Researcher: The target is an N-acyl amino acid synthase of the PEP-CTERM/exosortase system from Betaproteobacteria, possibly one domain of it.

Target sequence: MSIDRRDLGASFNEYFELVPAFDAATKAEVFRVRHEVYCRDLGWEPLRDDGQERDAFDDQALHCLLRRRGSGEPVGCTRLILTSSSQPHDLLPFERSCAEVLYRDRVDPAQLPRAQVTEISRLAVMRNFRQRKGESGSPVALADEDFQPQGGQMRFPFIPVGLYMGVAAMAIQLGCDFNFVLTEPRLAAHFERIGFDIECVGAAIEHHGERAPYLLYGPRALVRLRPMVRPLYEVIAADVARAIAAHGLQRRA

Starting minibinder, 65 residues: MDIEDIFLAKAFGLTEEQFEEAKRIAREKKAEGKGSLSDLDREELAKYLDPEDAEFLNFLMFGES

Backbone model:
């Protein structure tokens, strides 16, 4: 007997919780997820004595955590770096990494309203949720091409997509229109397949594998989202809105 | 079933048994060189889902359109 429930949002709410990490305890969970993924599993960052991976940009960033509902098991996280209020033209990490490859005639982050410019980074998925063959070499649960089953197509990466929807909702609700992310073109392609708009704004570089800079432009991001996916974004965005209101966060612009 | 499978089965109104059977048949066909890249068998899904829903679920499982 099938259950007549065709709603990705309701199903997501049953099994997952997207939690903006506005308090110290939840931020510590985020930093522990980053440590497990970037320090222990991948060795991309040095091991830390307190088991928390952090950097200087965390002082000007907001964070998202994804948990299993019920157990509270951390699933993954991501980060939204804001520009400095006191030094708004100080470069974000992607502005340095991509300095020579940005298509500045298409969009130049140096010429944008800096309070509206952000960088999405530190997308990480816990090992328990990267255990499909070939996924262990990526922080984001994307299989290595050498391990792709029979013909090179990749399984749709719901967990990374859910995390990006959370950080996008947070950016949009705080008035940040220009959200840049240095990510794998293969992950960006999944966004296009579901109608979640991100635009390539520079050439690919070597950055722990092939990555390219993308712009998630808030006013356009969700306009063409496929109807069956839209409920997923809506439940995530509702959780973000509640957290923003509960913590009194102010729009940037 | 991993958590993503459980989430998708529920989202499309499939029982765990129905979802696992579609997975099992797809695995058997792949082992025989006859299957698609999808984790779920299209003919089995057609028993429970209209064509648009079945196609979208297969797309989510492997990114196929």
């Amino acid at each position: 007997m099938s259950i007549d429930r065709r709603d990705l949002g309701a199903s997501f709410n049953e099994y997952f919780e997207l939690v903006p990490a506005f308090d110290a305890a939840t931020k510590a969970e985020v930093f522990r997820v980053r440590h497990e993924v970037y320090c222990r599993d991948l060795g991309w960052e040095p091991l830390r004595d307190d088991g928390q991976e952090r950097d200087a940009f965390d002082d000007q960033a907001l964070h998202c955590l994804l948990r299993r509902r019920g157990s509270g098991e951390p699933v993954g996280c991501t980060r939204l770096i804001l520009t400095s209020s006191s030094q708004p033209h100080d470069l974000l990490p992607f502005e340095r990494s991509c300095a020579e490859v940005l298509y500045r005639d298409r969009v130049d982050p140096a010429q944008l309203p800096r309070a509206q410019v952000t960088e999405i980074s530190r997308l990480a998925v816990m090992r328990n949720f990267r255990q499909r063959k070939g996924e262990s070499g990526s922080p984001v649960a994307l299989a290595d091409e050498d391990f792709q089953p029979q013909g090179g197509q990749m399984r749709f990466p719901f967990i990374p997509v859910g995390l990006y929807m959370g950080v996008a909702a947070m950016a949009i609700q705080l008035g940040c229109d220009f959200n840049f992310v240095l990510t794998e073109p293969r992950l960006a392609a999944h966004f296009e397949r579901i109608g979640f708009d991100i635009e390539c704004v520079g050439a690919a570089i070597e950055h722990h594998g092939e990555r390219a800079p993308y712009l998630l432009y808030g006013p356009r991001a969700l306009v063409r989202l496929r109807p069956m996916v839209r409920p997923l974004y809506e439940v995530i965005a509702a959780d973000v809105a509640r957290a923003i209101a509960a913590h009194g966060l102010q729009r940037r612009a | 079933m991993d958590i993503e499978d459980i989430f998708l089965a529920k989202a499309f109104g499939l029982t765990e048994e129905q979802f696992e059977e579609a997975k099992r048949i797809a695995r058997e066909k792949k082992a025989e060189g006859k299957g698609s890249l999808s984790d779920l068998d299209r003919e089995e899904l057609a028993k429970y889902l209209d064509p648009e829903d079945a196609e979208f679920l297969n797309f989510l499982m492997f990114g196929e359109s």

Where do they meet?

Modeller: The binder's first and fourth helices face a target site that combines hydrophobic residues, including L8, Y15, F16, F158 and M228, with arginines such as R6 and R155. All structures and binding effects here come from computational prediction, not measurement. Each mutant is compared with its parent, the best design so far.

Researcher: What do I6N and L60M do together?

Modeller: Predicted affinity falls. In the parent, binder I6 rests on target Y15, and binder L60 on target F156 and F158. The mutant cannot be placed reliably, and either mutation could be responsible.

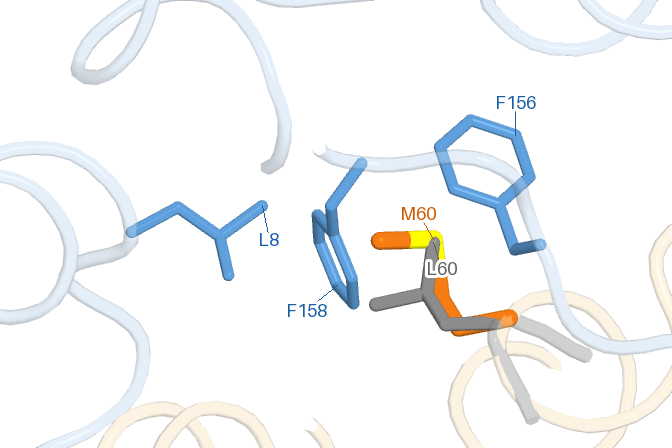
L60M near target L8, F156 and F158, with the old side chain gray, the new one orange and target residues blue. Throughout, dashed lines are the polar contacts of just the one model drawn; a bond that most other predictions lack is treated as absent in the text.

Researcher: And L49T?

Modeller: Predicted binding is essentially unchanged, so the parent stays. Neither side chain at this loop position keeps contact with the target.

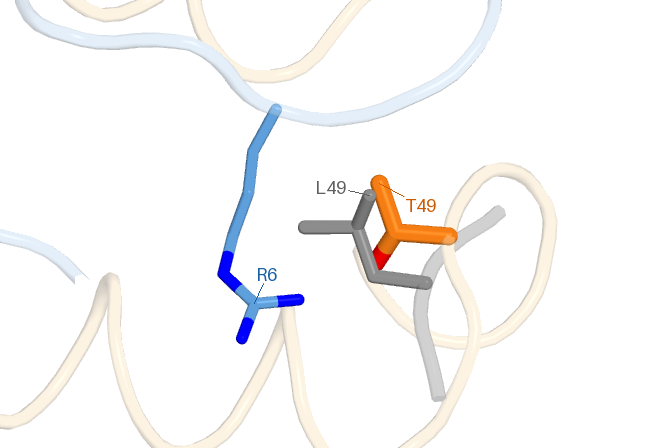
L49T with target R6.

Researcher: What about I3V, in the first helix?

Modeller: Computed binding goes down. The isoleucine nestles among target Y15, F16, R68 and F129, whereas the mutant has no dependable pose. Valine, one carbon smaller, may underfill that pocket.

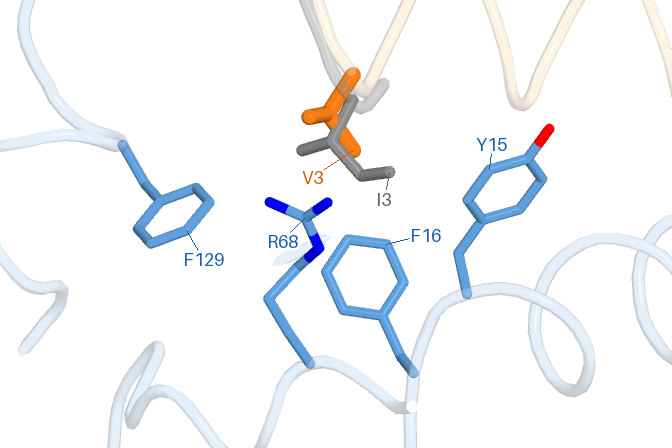
I3V with target Y15, F16, R68 and F129.

Researcher: F56Y, in the fourth helix?

Modeller: Predicted affinity holds about level, and the mutation is not kept. Phenylalanine touches target R226 and M228; tyrosine retains only M228.

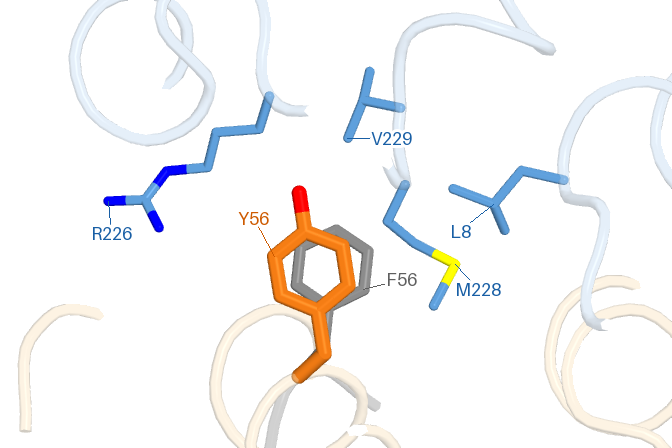
F56Y with target L8, R226, M228 and V229.

Researcher: How does I6K fare?

Modeller: Predicted binding is improved, making this the new parent. Lysine lies against target Y15 as isoleucine did, and binder D2 gains a salt bridge to target R155. Lysine's long stem may preserve the packing while its charged tip suits the solvent.

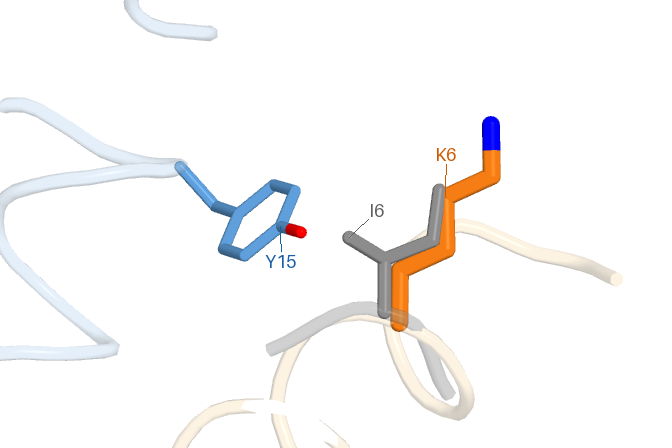
I6K beside target Y15.

Researcher: I3M with F12Y?

Modeller: The modelled interaction gets much weaker. Binder I3 fills its aromatic pocket in the parent, and binder F12 meets target R6 and M228. The mutant's placement is too uncertain for contacts to explain the loss.

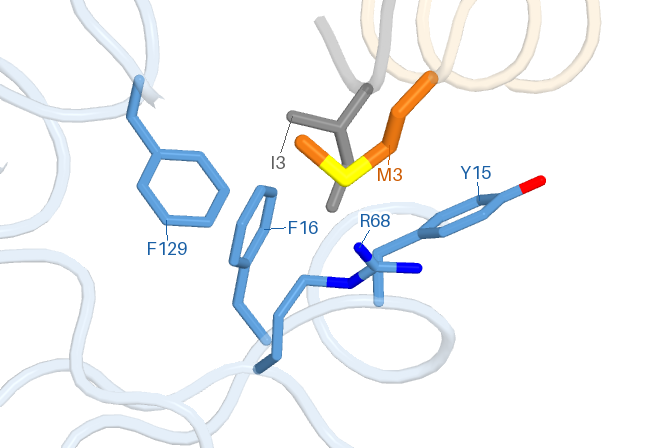
I3M with target Y15, F16, R68 and F129.

Researcher: D2A with F12Y?

Modeller: Computed binding goes down sharply, again without a reliable pose. Alanine cannot form binder D2's salt bridge to target R155, though the shared F12Y is also a suspect.

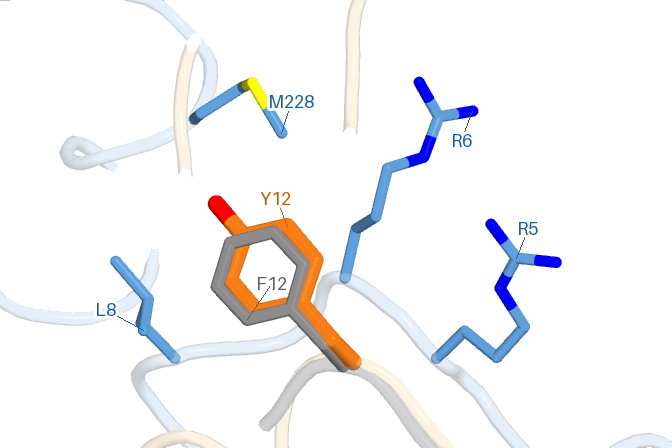
F12Y with target R5, R6, L8 and M228.

Researcher: What happens with D53E, in the fourth helix?

Modeller: Predicted affinity rises, and the mutation is kept. Glutamate preserves the salt bridge to target R6, while binder F56 gains contact with target L8 and binder M61 a backbone hydrogen bond with target R155. The longer side chain may let this helix settle better.

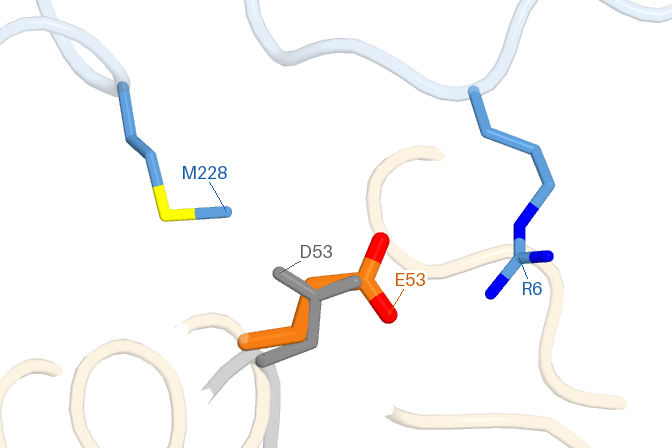
D53E with target R6 and M228.

Researcher: D41F together with E53R?

Modeller: The modelled interaction gets stronger, so both carry forward. In the third helix, F41 reaches target F147, where aspartate had no lasting contact. Binder R53 gives up the salt bridge to target R6 and leans on target M228. The pose shifts, and binder R27 pairs with target D146. Added nonpolar contact may help, but neither mutation can be credited alone.

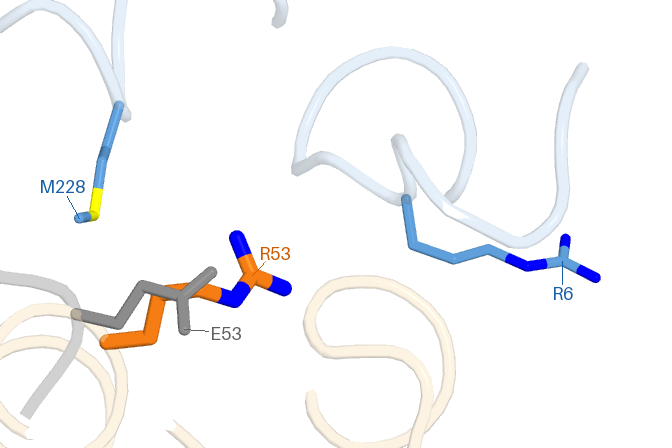
E53R with target R6 and M228.

Researcher: I3A with R53H?

Modeller: Predicted binding is greatly reduced. Binder H53 still touches target M228, but A3 loses isoleucine's hold on target Y15, F16 and F129. The emptied pocket seems the likelier cause.

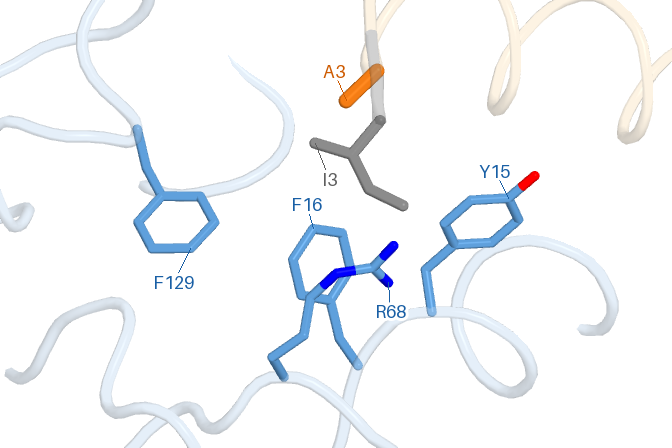
I3A with target Y15, F16, R68 and F129.

Researcher: And D5Y, in the first helix?

Modeller: Computed binding hardly moves, and the parent stays. A salt bridge to target R155 gives way to a glancing contact with target F147, suggesting that this bridge is dispensable here.

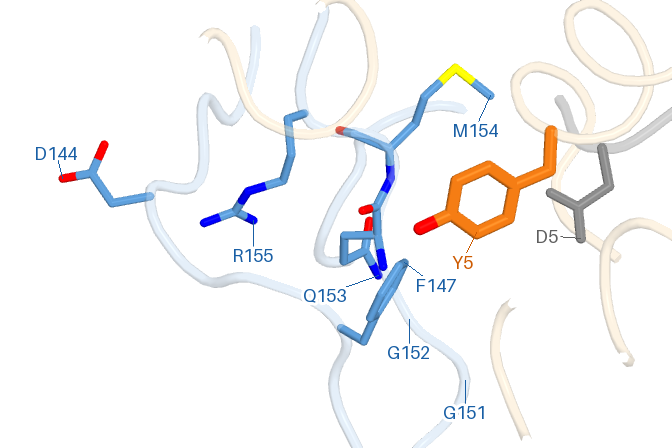
D5Y with target residues including F147 and R155.

Researcher: F7H with E20D?

Modeller: Predicted affinity falls steeply. Binder F7 sits among target L8, S11, F12 and F158. Histidine keeps those neighbours and even adds a hydrogen bond to S11, while binder position 20 makes no steady contact either way. Burying a more polar ring may cost more than that bond repays.

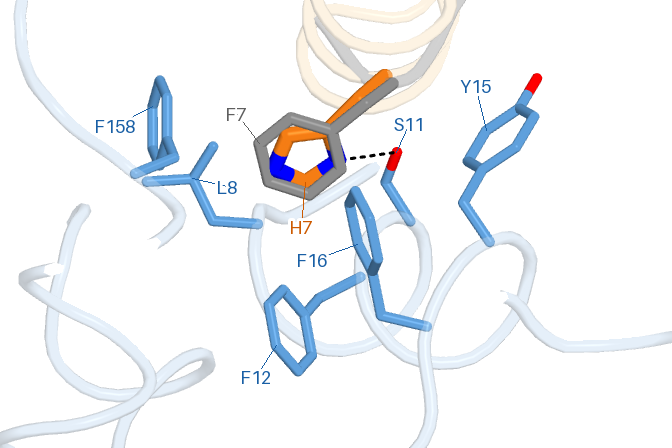
F7H with target L8, S11, F12, Y15, F16 and F158.

Researcher: I3L with E64Y?

Modeller: Predicted binding is about the same, and neither is kept. Leucine retains target Y15, F16 and F129 and adds R68, so a hydrophobic side chain of equal size appears acceptable. In the binder's last loop, Y64 only grazes target R193, which glutamate rested against.

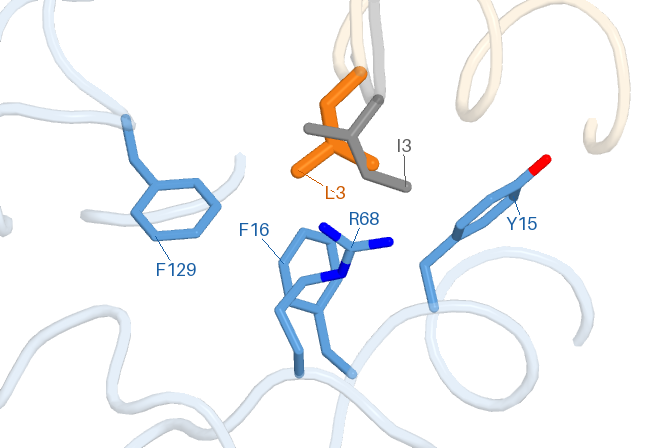
I3L with target Y15, F16, R68 and F129.

Researcher: F7L with F56I?

Modeller: The modelled interaction gets weaker. Binder L7 stays in its pocket, gaining target Y15 and F16 but losing L8. Binder I56 keeps target M228 and loses L8, R226 and V229. The larger aromatic rings probably span these surfaces better, though the two effects cannot be separated.

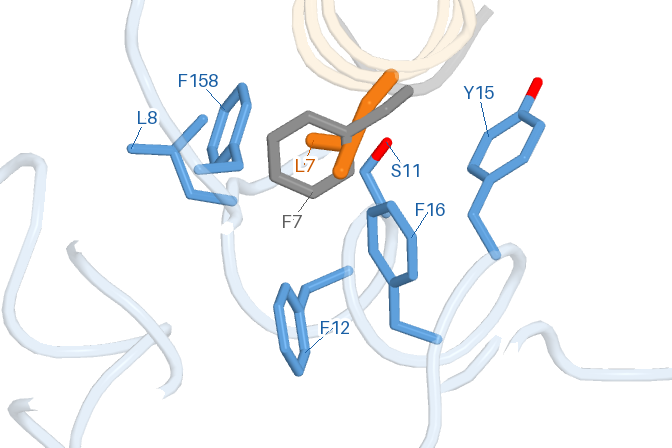
F7L with target L8, S11, F12, Y15, F16 and F158.

Researcher: E4M with R27H?

Modeller: Computed binding goes up, and this becomes the parent. Binder M4 trades glutamate's salt bridge to target R155 for packing against F16 and R155, still touching F158. Binder L8 and L60 also gain contact with target F158. In the second helix, H27 loses arginine's contacts with target D146 and F147. Fuller hydrophobic packing around M4 is a plausible cause, although the mutations come as a pair.

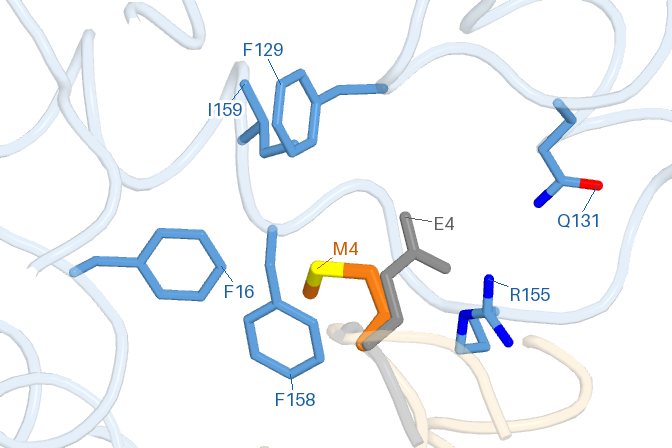
E4M with target residues including F16, R155 and F158.

Researcher: K6F with F12Y?

Modeller: Predicted affinity falls a long way, and no trustworthy pose emerges. In the parent, binder K6 lies on target Y15, while binder F12 has no steady contact, so the contacts explain little. Every mutant containing F12Y fares badly, but none isolates it.

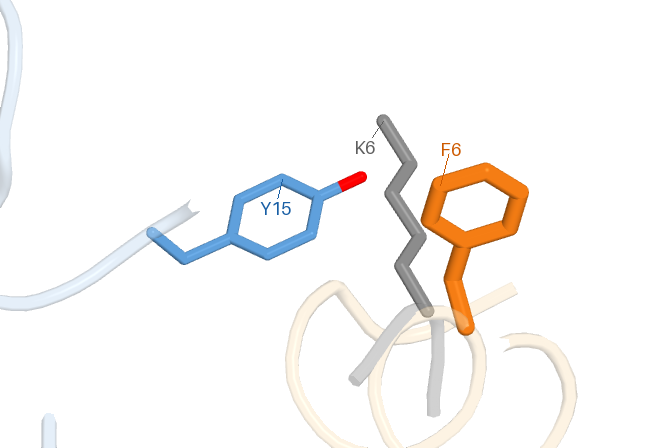
K6F beside target Y15.

Researcher: What does L60E do?

Modeller: Predicted binding is severely reduced. Leucine sits against target L8, F156 and F158, with a backbone hydrogen bond to F156. Glutamate merely brushes target H190 and R193, and the binder shifts. A charge is probably too costly to bury in that hydrophobic patch.

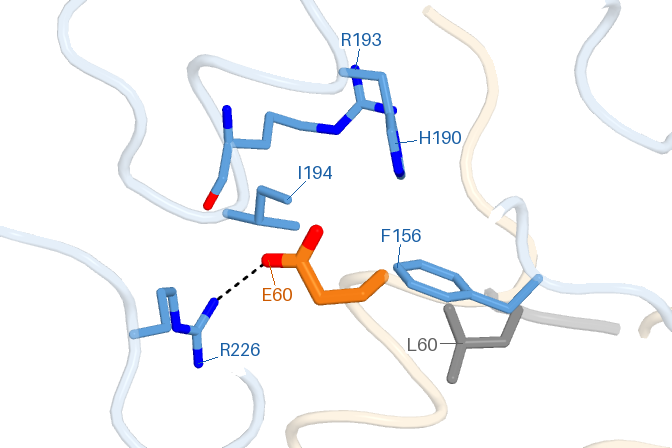
L60E with target F156, H190 and R193, the old binder laid onto the new pose.

Researcher: And F56Y on the present parent?

Modeller: Computed binding goes down. Phenylalanine contacts target R226, M228 and V229, but tyrosine keeps only M228, and binder E52 loses its contact with that methionine. The same mutation is neutral in the starting design, so the hydroxyl's cost may depend on how the helix is seated.

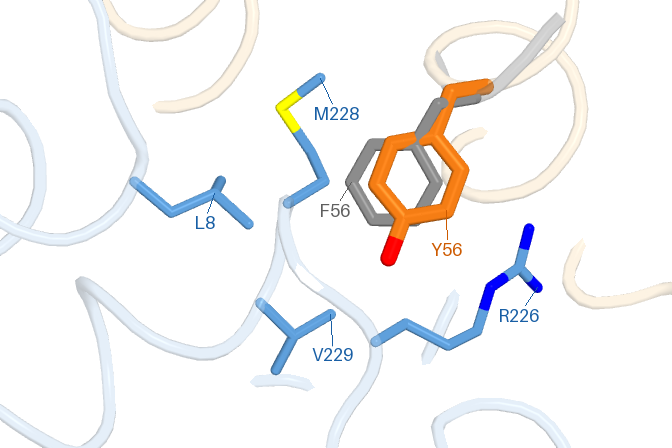
F56Y with target L8, R226, M228 and V229.

Researcher: Which design is best overall?

Modeller: The one carrying E4M, I6K, R27H, D41F and D53R, the last reached by way of glutamate. Its predicted binding is far better than the starting design's, and its interface is modelled with confidence.

Final sequence: MDIMDKFLAKAFGLTEEQFEEAKRIAHEKKAEGKGSLSDLFREELAKYLDPERAEFLNFLMFGES

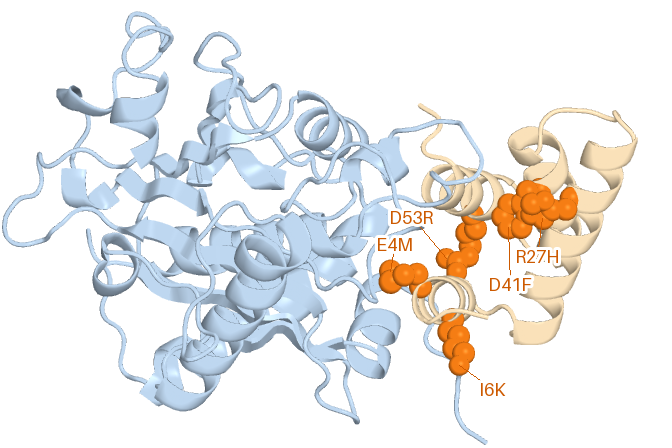
The final complex, with the target pale blue, the binder pale orange and side chains that differ from the start as orange spheres.

Researcher: So what does this target want from a binder?

Modeller: The predictions favor a hydrophobic face built from two helices. On the binder's first helix, they favor isoleucine or leucine at 3 against target Y15, F16 and F129, with phenylalanine at 7 and probably methionine at 4 against target F158. Lysine suits position 6, beside target Y15. On the fourth helix, they favor phenylalanine at 56 against target M228 and V229, and leucine at 60 against target F156 and F158.

Around this core, binder D2 and D5 pair with target R155, though D5 appears replaceable, and binder K10 pairs with target E14. Binder F41 and R53 arrive with a predicted gain but have no steady contacts in the final complex, so their roles are uncertain.

The predictions disfavor shrinking binder position 3, placing an acid at 60, or adding a hydroxyl at 56 in the final design. On the weaker evidence of paired mutations, they also disfavor histidine or leucine at 7, isoleucine at 56 and tyrosine at 12.